The binder covers a surface of a nucleotidyl transferase domain-containing protein where largely hydrophobic loops lie between two helical patches, with charged side chains around the rim. It is a 72-residue minibinder that lays two helices across this site. All structures and outcomes here are computed predictions, and none comes from an experiment.

Target sequence: MQAVILAGGKGTRLRPYTTVLPKPLVPIGDVPILEVILKQLARRGFREIVISTGHLSELIEAYFGNGQKWGLSIRYVTEPRPLSTAGALSLITGLHDNFLVMNGDILTTLPYRALYNFHVARKAAATIGIFAQAIEINYGVVRTRNGDHLDRFEEKPRLNHFVSMGVNVLNRSAIRHIPKEKPMAMPDLLKKLQQKKERVLCYKAAGTWFDIGSIEHYQIAQDYFEKHHAQFGL

Starting binder sequence: MSEEERELETLERLAELLKALVQALAEIAKEADLDNPEVFKAIRDAILIIMYAYKRLAARIEEVEKRLERRR

Predicted structure:
């Protein structure tokens, strides 16, 4: 199985002024976040890895090498300019018929192989890893009817949504919708596939998911990882 | 200037120095003979040390900022 890692972004910002590390090298526990991801992928049968790099690519390549240490085959594709989360795929050759594509800064317990198998079995053009989030509104939420009658009053309701995890599986045919060497975000690709009536599915993940995109989220993820290390299958 | 504000200024200066160190290491890695196992290990170990310093620095900045918020 093949996985593509989108590693072209800058790391967690140290307030207020600096980005110190590229995202894949931001530590979780005693190792880079991308090392956690690669170990999880290797255990799940993703042996061929493509890493799309940009900022500080030399350090990423020096740390991870060819992936032999983790039983992997890693190759690197350097973005000449920021192409965003789907646009980077336009630079990649040798894509399998189906491949995992994910951000390089995700800490999760998502079963990557199960997501991949779901996608293939359903013959999807794309499958989105989604995670349940609850958002509490700290007000009474009111709906009226007939302009001025109370219809419903909900005190501090919890709204449940599924959010994209930054983990997807694509069929290679989806690449035809990505302009060569032009920026395109993954949500825009997914919406374009849906607009074209292609099969876009959602995989509901259970367990844990963290985006380490801010120093606050990073500290929460660190504390959780240290306390619950075994859940990540390392 | 409060003790927390002074400490935060120091931590921000350390973050800038760490960023400069990362950039210098990236330039070294461009030219390094990574086929030499001792060179490869030295660069990887330097990356690991920087990662440890990053983790400690980020935690301390957050702690000091929280104390500043409580005092304001």
């Amino acid at each position: 199985m093949q996985a593509v890692i989108l590693a072209g972004g800058k790391g967690t910002r140290l307030r207020p002024y600096t980005t110190v590390l590229p995202k894949p090298l931001v530590p979780i526990g005693d190792v880079p976040i991308l090392e956690v991801i690669l170990k999880q992928l290797a255990r799940r049968g993703f042996r061929e890895i493509v890493i799309s790099t940009g900022h500080l690519s030399e350090l990423i390549e020096a740390y991870f090498g060819n992936g032999q240490k983790w039983g992997l085959s890693i190759r690197y594709v350097t973005e000449p300019r920021p192409l965003s989360t789907a646009g980077a795929l336009s630079l990649i050759t040798g894509l399998h018929d189906n491949f995992l594509v994910m951000n390089g800064d995700i800490l999760t317990t998502l079963p990557y192989r199960a997501l991949y198998n779901f996608h293939v079995a359903r013959k999807a053009a794309a499958t989105i890893g989604i995670f349940a989030q609850a958002i509490e509104i700290n007000y009474g939420v009111v709906r009226t009817r007939n302009g001025d009658h109370l219809d419903r009053f909900e005190e501090k309701p919890r709204l449940n949504h599924f959010v994209s995890m930054g983990v997807n599986v694509l069929n290679r045919s989806a690449i035809r919708h990505i302009p060569k060497e032009k920026p395109m975000a993954m949500p825009d690709l997914l919406k374009k596939l849906q607009q074209k009536k292609e099969r876009v599915l959602c995989y509901k993940a259970a367990g844990t998911w963290f985006d380490i995109g801010s120093i606050e989220h990073y500290q929460i993820a660190q504390d959780y990882f240290e306390k619950h290390h075994a859940q990540f299958g390392l | 200037m409060s003790e927390e504000e002074r400490e935060l200024e120091t931590l921000e200066r350390l973050a800038e120095l760490l960023k400069a160190l990362v950039q210098a290491l990236a330039e070294i890695a461009k030219e390094a003979d990574l086929d030499n196992p001792e060179v490869f290990k030295a660069i990887r170990d330097a990356i690991l040390i920087i990662m440890y310093a990053y983790k400690r620095l980020a935690a301390r900045i957050e702690e000091v900022e929280k104390r500043l918020e409580r005092r304001r």

Each variant is compared with the parent sequence, meaning the best design so far, and substitutions always refer to the binder.

Problem: What does A58Q, in helix 2, do?

Solution: Predicted binding is about the same, so alanine stays. Both side chains rest against target Tyr218, suggesting that glutamine fits but adds little. Elsewhere, binder Arg44 gains a salt bridge to target Glu35, while binder Tyr54 loses contact with target Tyr218.

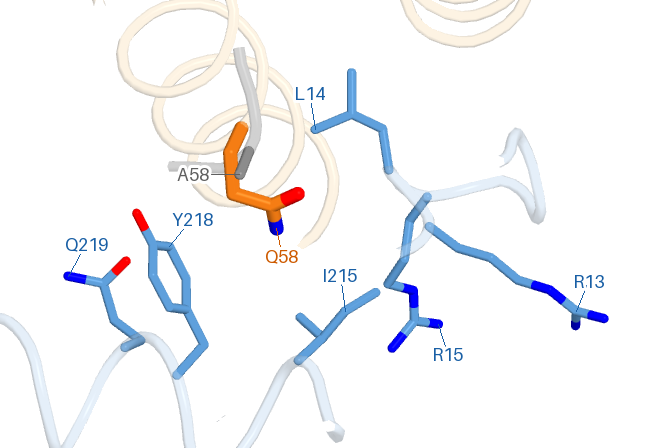
A58Q is shown with the old side chain gray, the new one orange, and target residues including Tyr218 blue. The close-ups each come from a single predicted structure, whose polar contacts are dashed; some don't hold up in repeat predictions, and the text doesn't count them.

Problem: How does R44Y, in helix 2, fare?

Solution: Predicted binding is far weaker. Binder Arg44 lies against target Tyr63, close to the like charge of target Lys69. Tyrosine would remove that repulsion, yet the variant has no reliable pose, leaving the cause unclear.

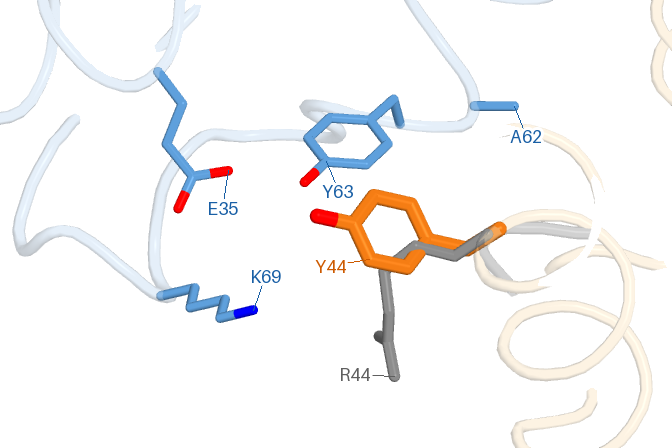
R44Y is overlaid on the parent's pose near target Glu35, Tyr63 and Lys69.

Problem: What follows from A26W in helix 1?

Solution: The variant is predicted to bind far more weakly, and its placement is uncertain. Binder Ala26 sits against target Leu59, probably in a space too tight for tryptophan.

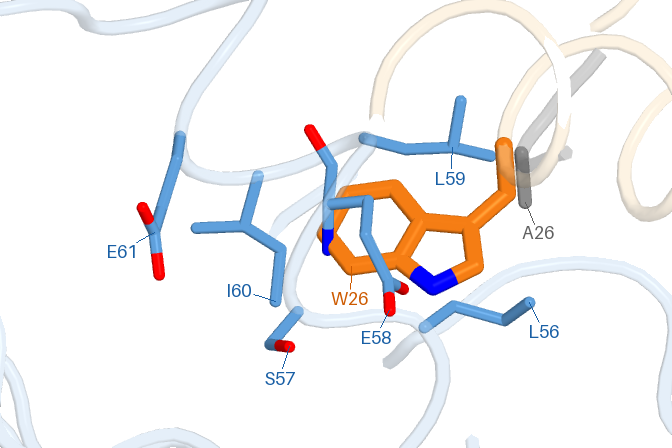
A26W is overlaid on the parent's pose near target Leu56, Glu58 and Leu59.

Problem: What is the effect of E65T, late in helix 2?

Solution: Predicted binding weakens. Binder Glu65 forms a salt bridge with target Arg15, whereas the short, neutral threonine finds no lasting partner. The binder shifts, gaining some contacts, but its Tyr54 leaves target Leu14, Pro27 and Tyr218. The charge pair may therefore hold this end in place.

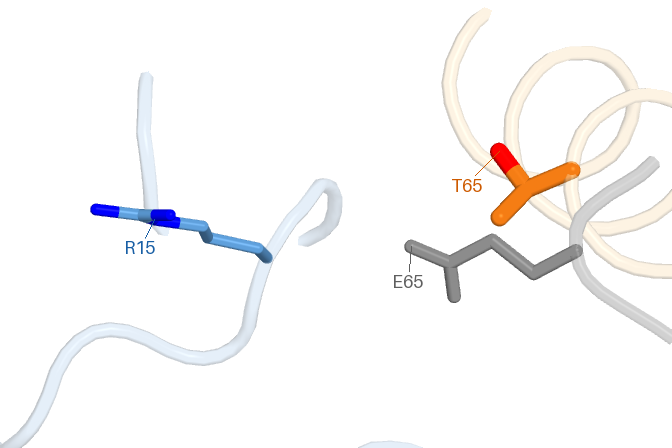
E65T is shown with target Arg15.

Problem: How does V22P/L25E change things in helix 1?

Solution: It makes predicted binding much weaker, with no dependable pose. In the parent sequence, binder Val22 grazes a hydrophobic patch and binder Leu25 meets target Leu59. Proline may distort the helix and glutamate may bring charge to a nonpolar surface, but their effects cannot be separated.

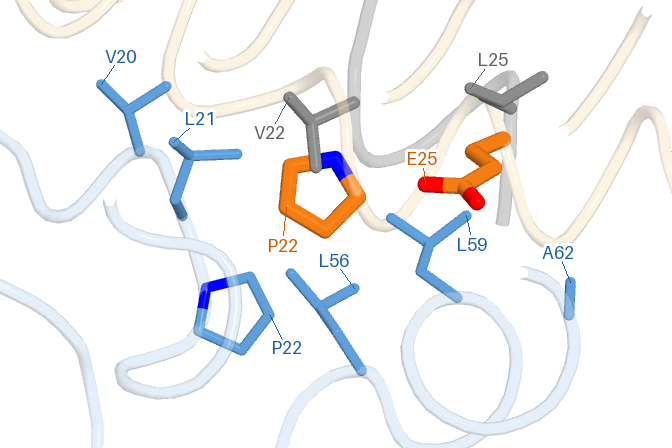
V22P/L25E is overlaid on the parent's pose near target Val20, Leu21, Leu56 and Leu59.

Problem: What happens with L25P, also in helix 1?

Solution: Far weaker binding is predicted, and the binder cannot be placed with confidence. The leucine that met target Leu59 gives way to a residue lacking a backbone amide hydrogen, which likely disrupts the helix.

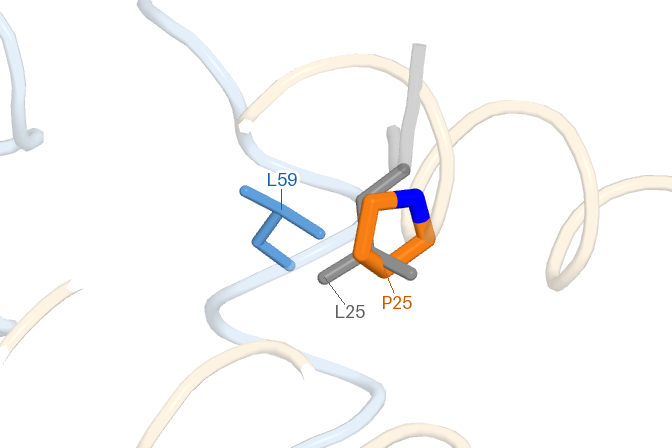
L25P is overlaid on the parent's pose beside target Leu59.

Problem: Does K55R, in helix 2, make a difference?

Solution: Predicted binding is essentially unchanged, and lysine is retained. Either residue hydrogen-bonds to the backbone of target Gly29 and forms salt bridges with target Asp30 and Glu226. Arginine also reaches target Gln222, but the shared positive charge seems sufficient.

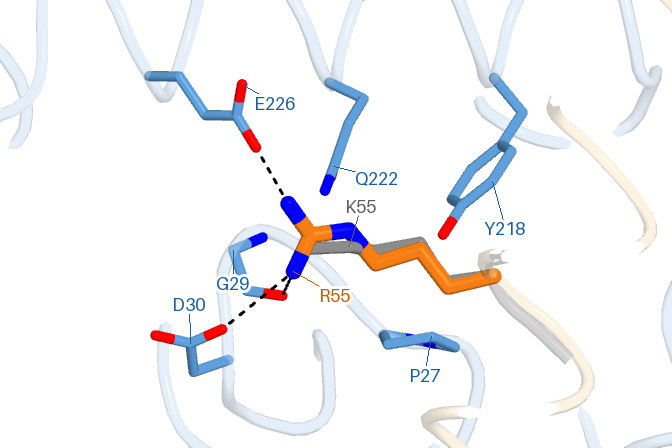
K55R is shown with target Gly29, Asp30, Gln222 and Glu226.

Problem: How does L25M compare with the parent sequence?

Solution: The two are about level in predicted binding, so leucine remains. Flexible methionine only brushes target Leu59, suggesting that leucine's closer contact is dispensable when the replacement is nonpolar and suits a helix.

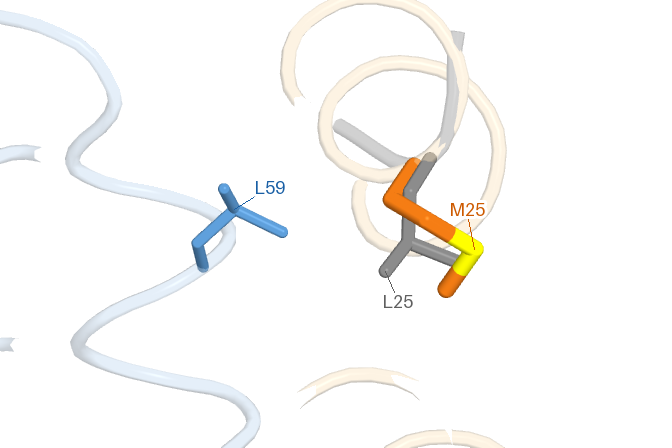
L25M is shown with target Leu59.

Problem: What comes of K30N, near the end of helix 1?

Solution: Predicted binding holds steady, and the substitution is not kept. Asparagine still touches target Glu58 but loses lysine's salt bridge to it, so that charge pair appears to contribute little.

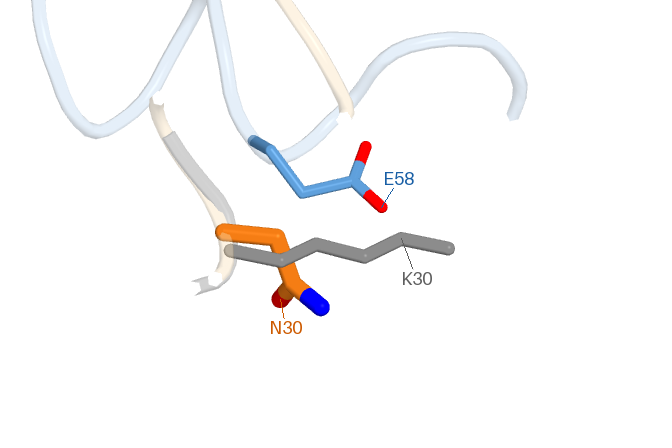
K30N is shown with target Glu58.

Problem: What does A29P/A58R, one substitution in each helix, do?

Solution: Predicted binding becomes far weaker, and no trustworthy pose emerges. Binder Ala29 originally skims target Glu58, Leu59 and Ala62, while binder Ala58 meets target Tyr218. Helix distortion by proline, crowding by arginine, or both could be responsible.

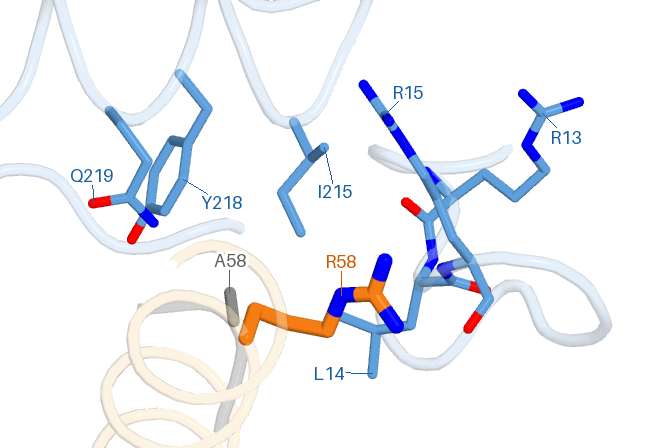
A58R is overlaid on the parent's pose near target Arg15, Ile215 and Tyr218.

Problem: How does A26P/A58V, again spanning both helices, turn out?

Solution: This pair is predicted to bind more weakly. The alanines contact target Leu59 and Tyr218 respectively, but neither replacement keeps a steady partner. The pose moves, costing other contacts, including the salt bridge from binder Lys55 to target Asp30. Neither substitution can be blamed alone.

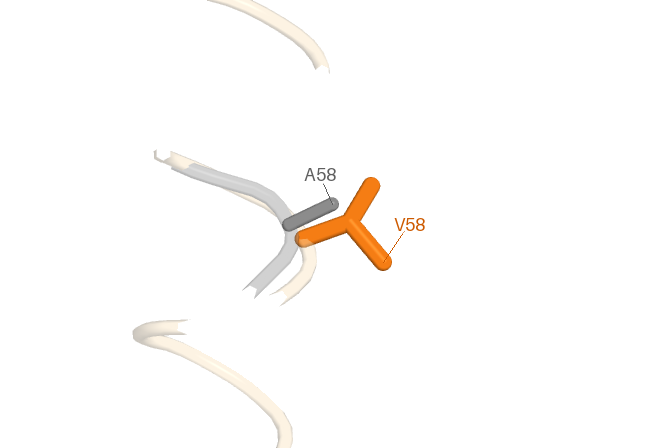
A58V is shown with the old binder overlaid on the new pose and no target residue near enough to draw.

Problem: What about L34F, in the loop between the helices?

Solution: There is no clear change in predicted binding, and the starting design remains the parent sequence. Both residues lean on target Ala62, so either hydrophobic shape seems acceptable. A new contact between binder Ile50 and target Leu21 brings no evident benefit.

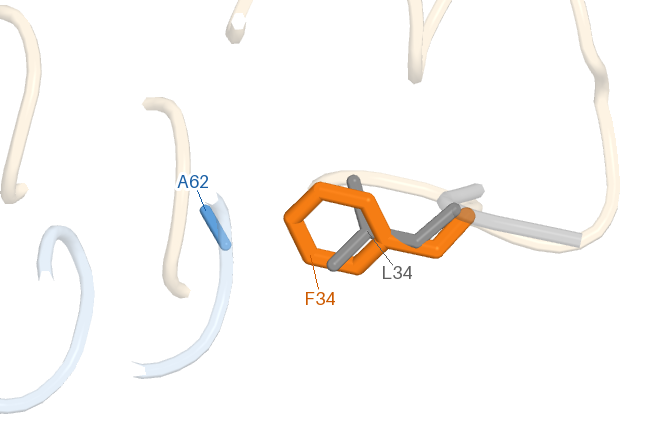
L34F is shown with target Ala62.

Problem: What results from E62A in helix 2?

Solution: Predicted binding is stronger, and this variant becomes the parent sequence. Alanine keeps glutamate's contact with target Gln219, and binder Phe40 now meets target Ala62. Removing a negative charge near target Glu216 may help, as may alanine's preference for helices.

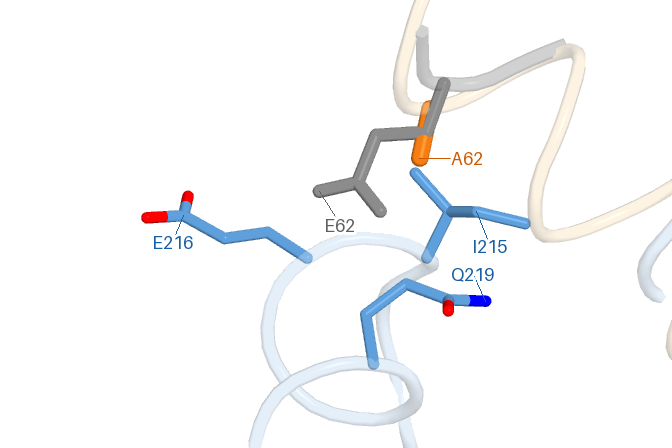
E62A is shown with target Ile215, Glu216 and Gln219.

Problem: What happens when F40R is added early in helix 2?

Solution: It strengthens predicted binding and is carried forward with E62A. Phenylalanine rests on target Ala62, whereas arginine only grazes target Glu61, Ala62 and Gly65. These contacts do not explain the gain, though a positive charge near target Glu61 could be favorable.

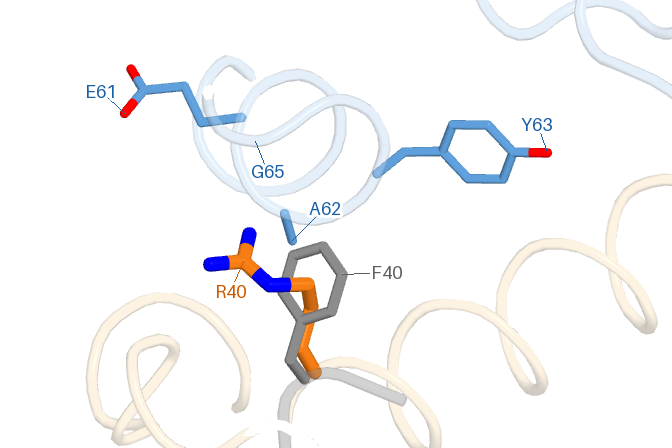
F40R is shown with target Glu61, Ala62 and Gly65.

Problem: How does L18Y, in helix 1, perform?

Solution: Weaker binding is predicted, so leucine stays. Tyrosine preserves the contact with target Val20, but neighboring binder Lys19 loses its own contact with that valine. The larger, more polar ring may fit this nonpolar spot less well.

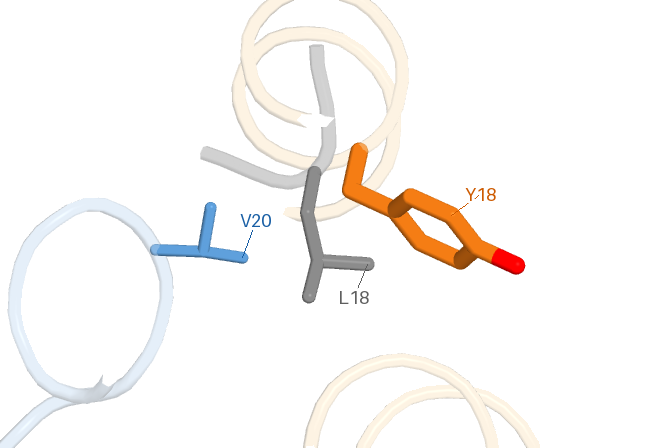
L18Y is shown with target Val20.

Problem: What does E12D/A62Y, with a change in each helix, bring?

Solution: Predicted binding is stronger, and both substitutions are kept. Binder Glu12 touches target Pro16, while the shorter Asp12 lies against target Arg15 and forms a salt bridge with it. Binder Tyr62 extends alanine's contact with target Gln219 to target Ile215 and Glu216. The charge pair, the broader packing, or both may account for the gain.

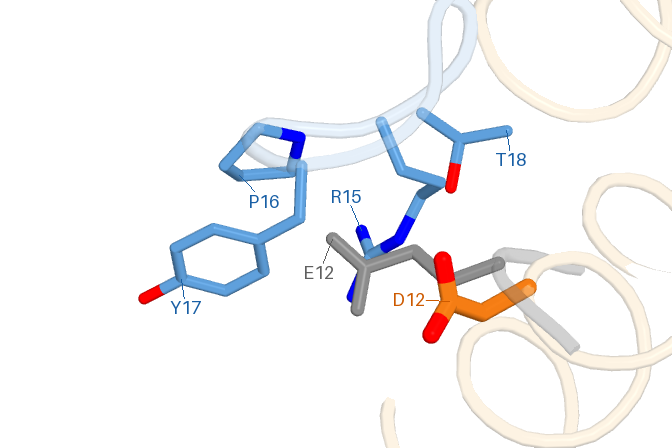
E12D is shown with target Arg15, Pro16, Tyr17 and Thr18.

The best design overall carries E12D/F40R/E62Y relative to the start. Its predicted binding is far stronger than the starting design's, and its interface is modelled with confidence.

Final binder sequence: MSEEERELETLDRLAELLKALVQALAEIAKEADLDNPEVRKAIRDAILIIMYAYKRLAARIYEVEKRLERRR

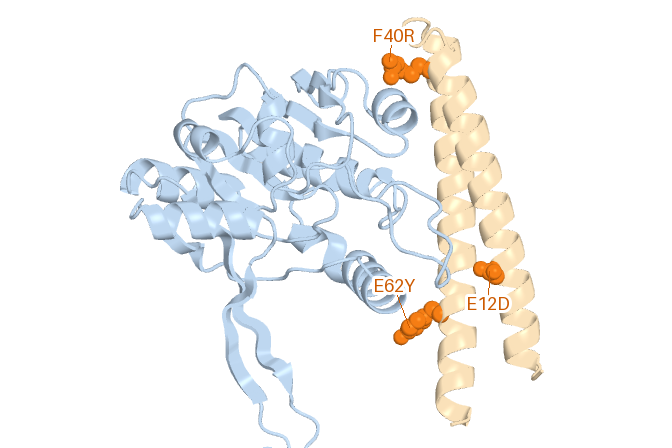
The final complex is shown with the target pale blue, the binder pale orange, and side chains that differ from the start as orange spheres.

The predictions favor a binder with a nonpolar center. Binder Leu18 covers target Val20, binder Leu25, Ala26 and Ile47 gather around target Leu59, and binder Met51 and Tyr54 cover the loops around target Pro27. Of these, positions 47, 51 and 54 are supported by modelled contacts alone. Position 18 prefers leucine to tyrosine, position 26 prefers alanine to tryptophan, and position 25 accepts leucine or methionine.

At the rim, the favored design offers Asp12 and Glu65 to target Arg15, and lysine or arginine at position 55 to target Asp30 and Glu226. It keeps Arg44 against target Tyr63 and carries Arg40, which hydrogen-bonds to the backbone of target Ala62 in the final model. Binder position 62 does better uncharged, as alanine or, alongside Asp12, as tyrosine.

The predictions argue against tyrosine at binder position 44, threonine at 65, and proline within helix 1, which accompanies weaker predicted binding in every variant that contains it.